Interviewer: The target is 2-C-methyl-D-erythritol 4-phosphate cytidylyltransferase from Actinomycetes: MGEHNNPVPVVAIVVAAGSGSRLGAAVPKALVPVAGVPLVTRAIERLAEGGVGEVIVVVPAAEREAFVEVLASAPVPVIWVDGGAERQDSVANGLAALPDLDEADAEGQVVLVHDAARAFVPAEVVARVIEAVRAGADAVVPAVPVSDTVRELTDTGSVVVDRARLRAVQTPQGFRRGLLEDAHAALYETRMTVTDDAAAAEYIGCDVVLVEGSRDAFKVTDPFDLVVAEAIAARGEPA

The starting binder is a nanobody, with both chains numbered sequentially: QVQLQESGGGLVQPGGSLRLSCAASGTTVSRTPMGWYRQAPGKERELVASIYRIGFTLYAESVEGRFTISRDNVKNTLYLQMNSLKPEDTAMYYCRDIKRDSWGQGTQVTVSS

The two are predicted to dock like this:
């Protein structure tokens, strides 16, 4: 029997369960192509280039076969998981599917949570998130400056917010596996819902560290975003 | 594999105190979410208190300010300090490894009016 030398891979939970309805698509959003390549395929390629060794893809149950076909040539191993009622449930389903490891290895494993609709995330951003978790950060979020003036609505009108103090958050968000598992367990026990996984970590008292994101990591949400995505693909540049 | 043994229950007068202990093996109490749950006759099992790896704690509203969850890493033991006990605290108390969904056998707490 040969020597067994398998480092613990960085695992990404790829949330791909969203509908394409805001895009006017009859297929799940993550299967919508840009320059002929589905969003989910592009996202996984970028994650792999950035240092992800394995992915858990959370898909709509009714559409699993289509995702399996699209990812037949994925650059890393794929584990399939059905989506839940909300994004938070889908992430929890992904966490439950993480491979068994020795307790010490599992606690320190880097886990990313990524929206498949951020198909053009630069590999450098992915790597930056991974390295920040490895350096000891509890929860790491890529973010970009806010370019427009922002106003906060009040009961009687609005006020200007100092945008120099604001950041627009993105994915992949990075965590130590044990801490992310605890965050979701606590949310489940208290029946609390949060907007992203960094908020889940904050719920249990973890600090959130921001790292530099990229404009290319925008989330494809509406038809205008597809126009931008096609332009990015036509340039051939990741960031 | 995970074994949890509760102790420290008993009969106590209202306003009294008890300290429950849960000795654990097959798991490390400082490295996994742990909790105390209780079940009164005719009622569903409910959360009393839980503690997470980083020290975050949750308490049921009915016990907040009166009960304190803690752990001793050397003894690998989970505790529940129960002060100002009320008759409605009467229940079977269970220790749980939340991640593995493993339960102890329980210890009875009876608060007589």
């Amino acid at each position: 029997m040969g020597e067994h030398n398998n480092p613990v891979p960085v695992v990404a939970i790829v949330v791909a369960a969203g509908s394409g309805s805001r895009l006017g698509a009859a297929v799940p959003k993550a299967l919508v192509p840009v320059a002929g390549v589905p969003l989910v395929t592009r996202a996984i390629e970028r994650l792999a280039e950035g240092g992800v060794g394995e992915v858990i893809v959370v898909v709509p149950a009714a559409e699993r076969e289509a995702f399996v076909e699209v990812l037949a040539s994925a650059p890393v191993p794929v584990i399939w998981v059905d989506g839940g009622a909300e994004r938070q449930d889908s992430v929890a389903n992904g966490l439950a599917a993480l491979p068994d490891l020795d307790e010490a290895d599992a606690e320190g494993q880097v886990v990313l949570v990524h929206d498949a609709a951020r198909a053009f995330v630069p590999a450098e951003v992915v790597a930056r998130v991974i390295e920040a978790v490895r350096a000891g950060a509890d929860a790491v979020v890529p973010a970009v400056p806010v370019s427009d003036t922002v106003r906060e609505l009040t009961d009687t009108g609005s006020v200007v917010v100092d945008r120099a103090r604001l950041r627009a958050v993105q994915t992949p968000q990075g965590f130590r596996r044990g801490l992310l598992e605890d965050a979701h367990a606590a949310l489940y026990e208290t029946r609390m819902t949060v907007t992203d996984d960094a908020a889940a970590a904050e719920y249990i008292g973890c600090d959130v560290v921001l790292v530099e994101g990229s404009r290319d990591a925008f989330k494809v949400t509406d038809p205008f975003d597809l126009v931008v995505a096609e332009a990015i693909a036509a340039r051939g540049e990741p960031a | 594999q995970v074994q949890l043994q509760e102790s420290g229950g008993g009969l106590v007068q209202p306003g009294g105190s008890l300290r429950l202990s849960c000795a654990a093996s097959g798991t490390t109490v400082s490295r996994t979410p742990m909790g105390w749950y209780r079940q009164a006759p005719g009622k569903e099992r409910e959360l009393v208190a839980s503690i997470y790896r980083i020290g975050f704690t949750l308490y049921a509203e009915s016990v907040e300010g009166r009960f304190t969850i803690s752990r001793d890493n050397v003894k690998n033991t989970l505790y529940l300090q129960m002060n100002s006990l009320k008759p409605e605290d009467t229940a079977m108390y269970y220790c749980r490894d939340i991640k593995r969904d493993s339960w102890g056998q329980g210890t009875q707490v009876t608060v007589s009016s």

Where does it sit?

Designer: On a mostly helical surface, where the target's acidic E103, E107, E181, D182 and E189 accompany less polar A186, Y203 and I204. Nothing here is measured in a lab: structures and outcomes alike are computed.

Interviewer: Each round alters the binder's current lead. Would Y52I be expected to raise or lower binding?

Designer: Lower it sharply, most likely. Y52, in CDR2, rests against the target's D182 and A186, and the variant has no reliable placement. Isoleucine probably cannot cover the helix as a broad ring does.

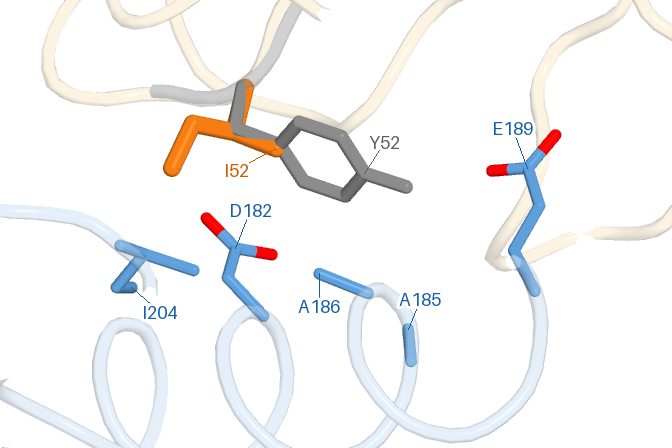
Y52I laid onto the earlier pose, with the old side chain gray, the new one orange and target residues including D182 and A186 blue. These views use one predicted model apiece and draw its polar contacts as dashes; the text follows the consensus of the predictions, so the two can differ.

Interviewer: Can P33N+F56W be regarded as beneficial?

Designer: No, it is predicted to be very detrimental. Originally P33 in CDR1 meets the target's D182, while F56 in CDR2 lies against Y203 and I204. The variant's position is uncertain, and either added polarity or added bulk could be responsible.

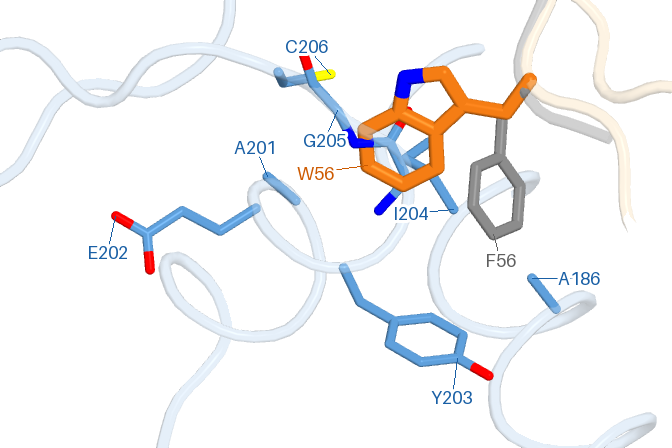
F56W laid onto the earlier pose, near target A186, Y203 and I204.

Interviewer: Does I54L+R100Y sacrifice binding strength?

Designer: Yes, predicted strength drops. I54 in CDR2 touches the target's I204, and R100 in CDR3 forms a salt bridge with E103. Tyrosine lacks that charge, but without a dependable pose I cannot blame either swap.

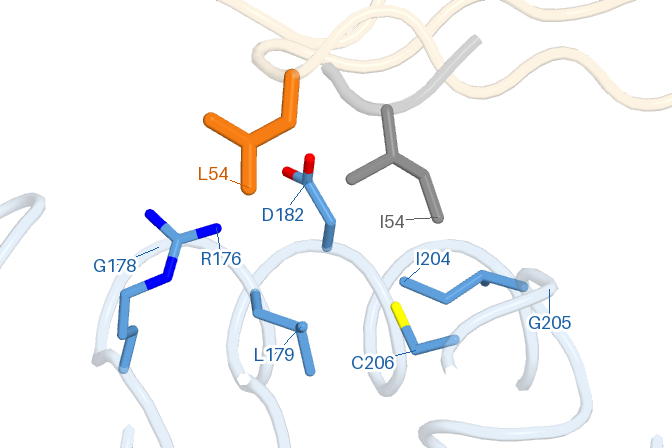
I54L near target L179, I204 and C206.

Interviewer: Is R53Y a weaker or stronger partner?

Designer: Weaker, by prediction. R53 in CDR2 pairs with the target's E107, and its backbone hydrogen-bonds to D182. The variant does not settle convincingly, perhaps because a rigid, neutral ring fits poorly among these acids.

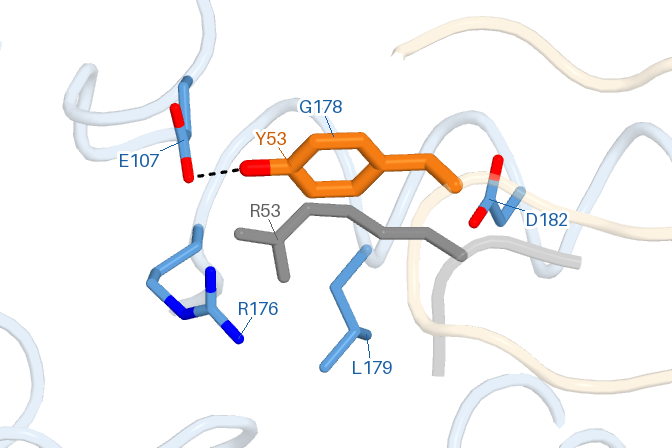
R53Y near target E107 and D182.

Interviewer: Would R53G+I98V be preferred over the current lead?

Designer: No, neither is expected to bind better, so the lead stays. G53 gives up the target's E107 but retains the backbone bond to D182. In CDR3, V98 grazes E189, where isoleucine had no stable contact. The binder's T28 also gains a hydrogen bond to E103, which may compensate.

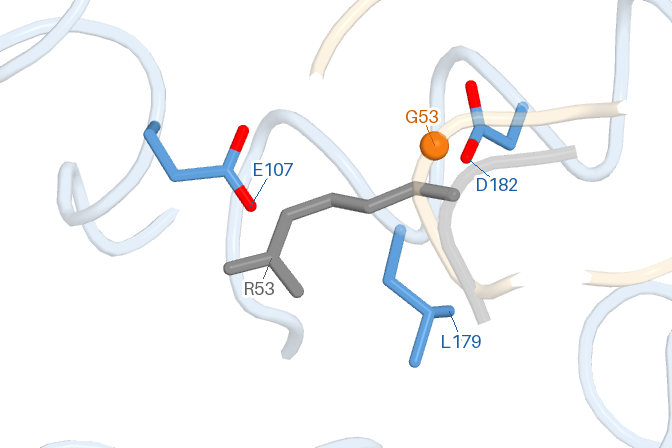
R53G near target E107, L179 and D182.

Interviewer: Does I54M enhance binding?

Designer: No, predicted binding is about the same. Residue 54 leaves the target's I204 for G178 and a backbone hydrogen bond to D182. The binder's R53 gains a salt bridge to E181 and I98 reaches E189, but L58 loses T190. That looks like an even trade, and we keep isoleucine.

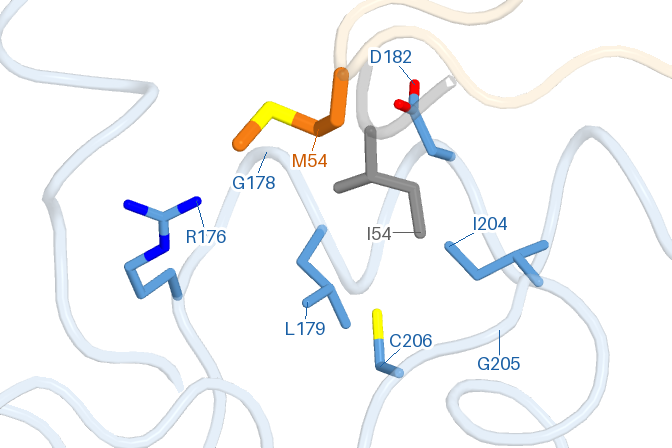
I54M near target G178, D182 and I204.

Interviewer: Would P33A+Y52F be expected to raise or lower binding?

Designer: Neither, most likely, so it is set aside. A33 only brushes the target's D182, while F52 retains D182 and A186 and adds A185. The binder's K99 comes near the like-charged R177. The ring seems able to hold its place without the hydroxyl.

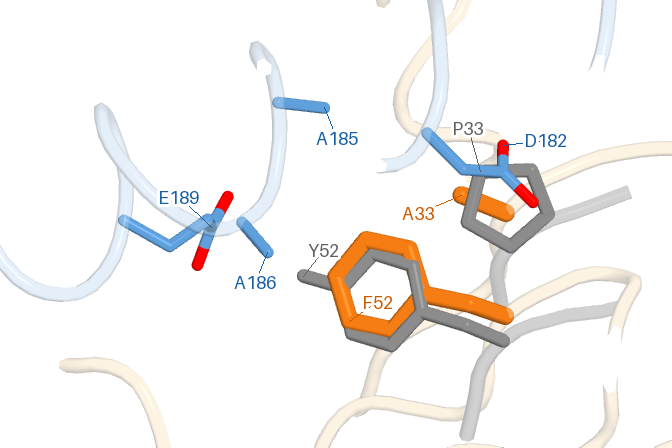
P33A+Y52F near target D182, A185 and A186.

Interviewer: Can I98D+R100I be regarded as beneficial?

Designer: No, it is computed to be highly detrimental, with no trustworthy pose. Isoleucine at 100 cannot pair with the target's E103, and position 98, previously without a stable contact, turns acidic near E189. Repulsion is plausible, but the swaps are not separated.

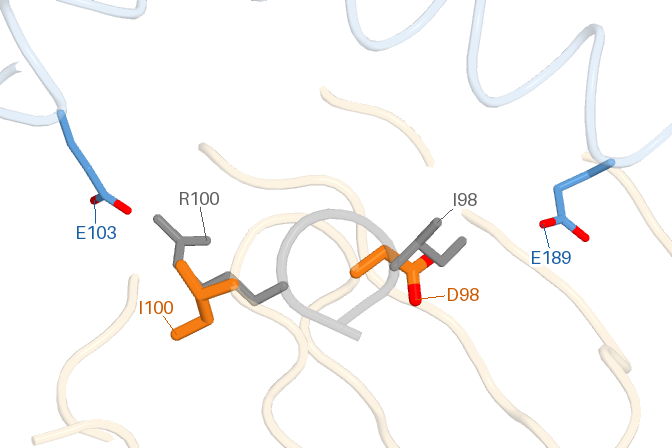
I98D+R100I near target E103 and E189.

Interviewer: Does P33A alone sacrifice binding strength?

Designer: No, predicted strength improves, and this becomes the current lead. Alanine skims the target's D182 where proline pressed against it, and the binder's K99 again approaches R177. Those contacts do not explain the gain, though a smaller residue may ease the fit. Since adding Y52F cancels the benefit, tyrosine looks preferable at 52.

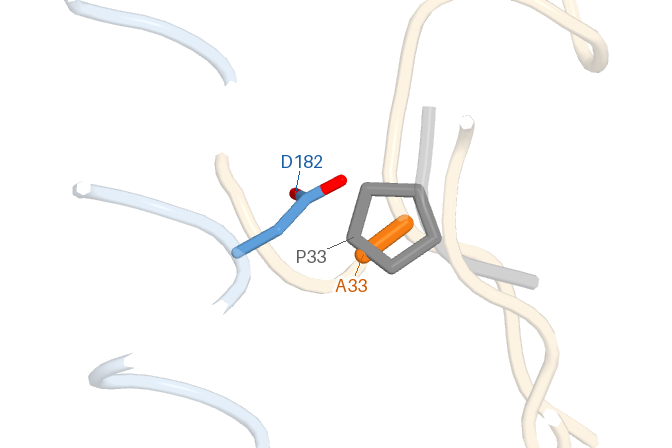
P33A beside target D182.

Interviewer: Is I54L+L58P a weaker or stronger partner?

Designer: Stronger, the prediction says, and both swaps carry forward. Residue 54 shifts from the target's I204 and G205 to L179 and C206, suitable nonpolar neighbours for leucine. Residue 58, also in CDR2, lets go of A186 but keeps T190, and proline may stiffen the backbone there. Neither earns sole credit, especially as I54L fared worse alongside R100Y.

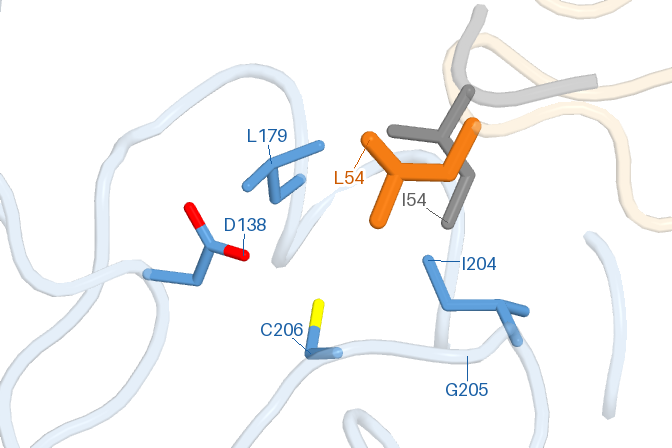
I54L near target L179, I204, G205 and C206.

Interviewer: Would F56M be preferred over the current lead?

Designer: No, the lead is expected to bind far better. F56 spans the target's A186, Y203 and I204, and the methionine variant finds no convincing placement. Hydrophobicity alone seems insufficient, so the flat ring's shape probably matters.

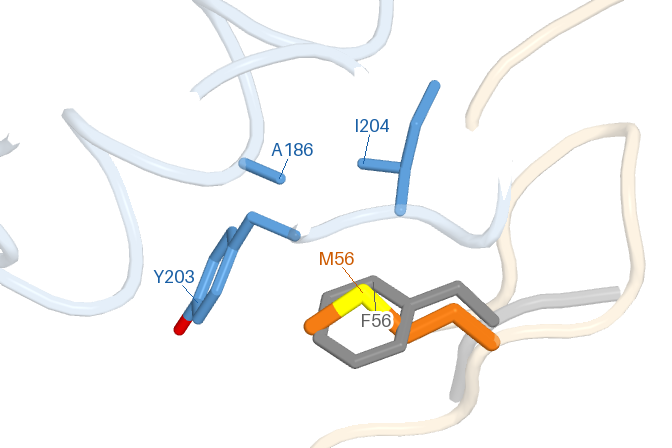
F56M near target A186, Y203 and I204.

Interviewer: Does R53N enhance binding?

Designer: No, it greatly reduces predicted binding. In this lead, R53 lies along the target's G178, L179 and D182. It hydrogen-bonds to G178's backbone and holds D182 through both a salt bridge and its own backbone. Asparagine merely grazes E107, L179 and D182, and the binder's K99 leaving R177 to pair with D182 does not rescue it. Glycine, tolerated in an earlier pairing, kept the backbone bond, so losing that may matter beyond losing charge.

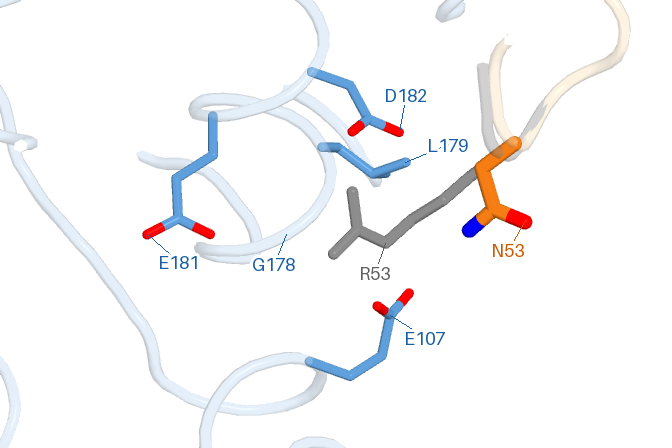
R53N near target E107, G178, L179 and D182.

Interviewer: Would K99H be expected to raise or lower binding?

Designer: Raise it, most likely, making this the current lead. K99 in CDR3 forms a salt bridge with the target's E181 but sits near positive R177. Histidine rests against E181 and hydrogen-bonds to D182. Being largely neutral, it plausibly avoids repulsion while keeping a polar contact.

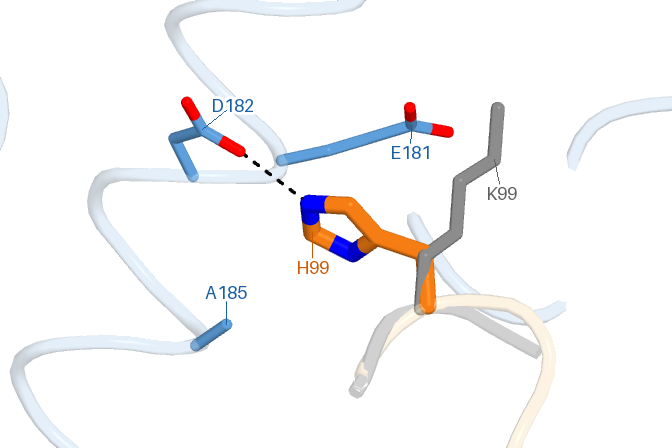
K99H near target E181, D182 and A185.

Interviewer: Can R100N be regarded as beneficial?

Designer: No, it is predicted to be inconsequential, and arginine stays. By now R100 hardly reaches the target's E103, and asparagine makes no lasting contact, so there is apparently little to lose.

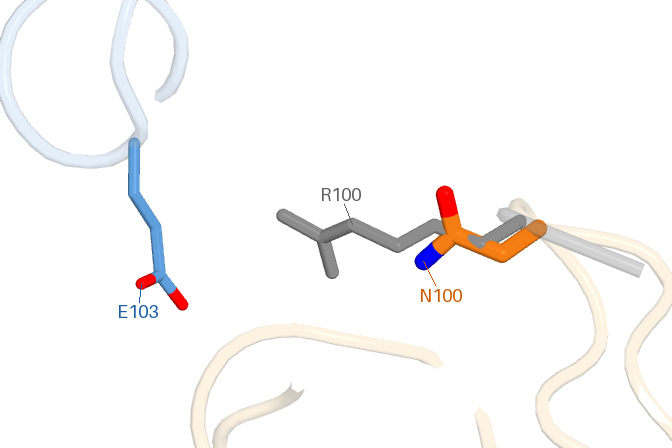
R100N near target E103.

Interviewer: Which design comes out best?

Designer: P33A+I54L+L58P+K99H, which has a confidently modelled interface and is predicted to bind far better than the start: QVQLQESGGGLVQPGGSLRLSCAASGTTVSRTAMGWYRQAPGKERELVASIYRLGFTPYAESVEGRFTISRDNVKNTLYLQMNSLKPEDTAMYYCRDIHRDSWGQGTQVTVSS

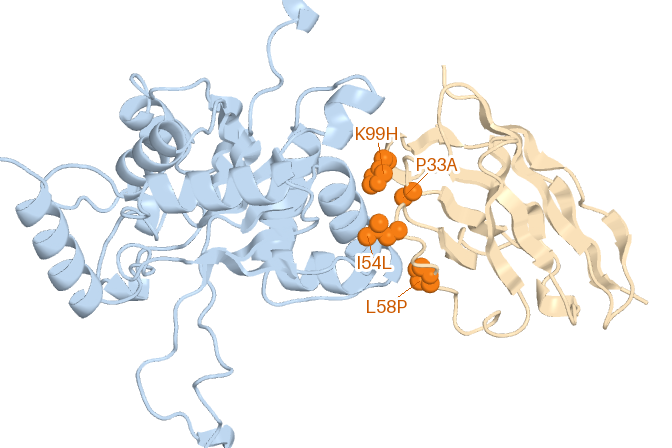
The final complex, with the target pale blue, the binder pale orange and side chains that differ from the start as orange spheres.

Interviewer: What does this target want from a binder?

Designer: The predictions favor a CDR2 core: Y52 over the target's D182, A185 and A186, F56 against A186, Y203 and I204, and R53 gripping G178 and D182. They favor L54 by L179 and C206 together with P58 by T190, a small alanine at 33, and histidine over lysine at 99.

Around that core, polar and positive binder residues meet the target's acids: T28 with E103, R31 with E107, and Y37 and R96 with E189, though none of these is varied here. Position 100 appears more forgiving in the final design. The predictions argue against isoleucine or methionine replacing the rings at 52 and 56 respectively, against tyrosine or asparagine at 53 and, more tentatively, against an acid at 98.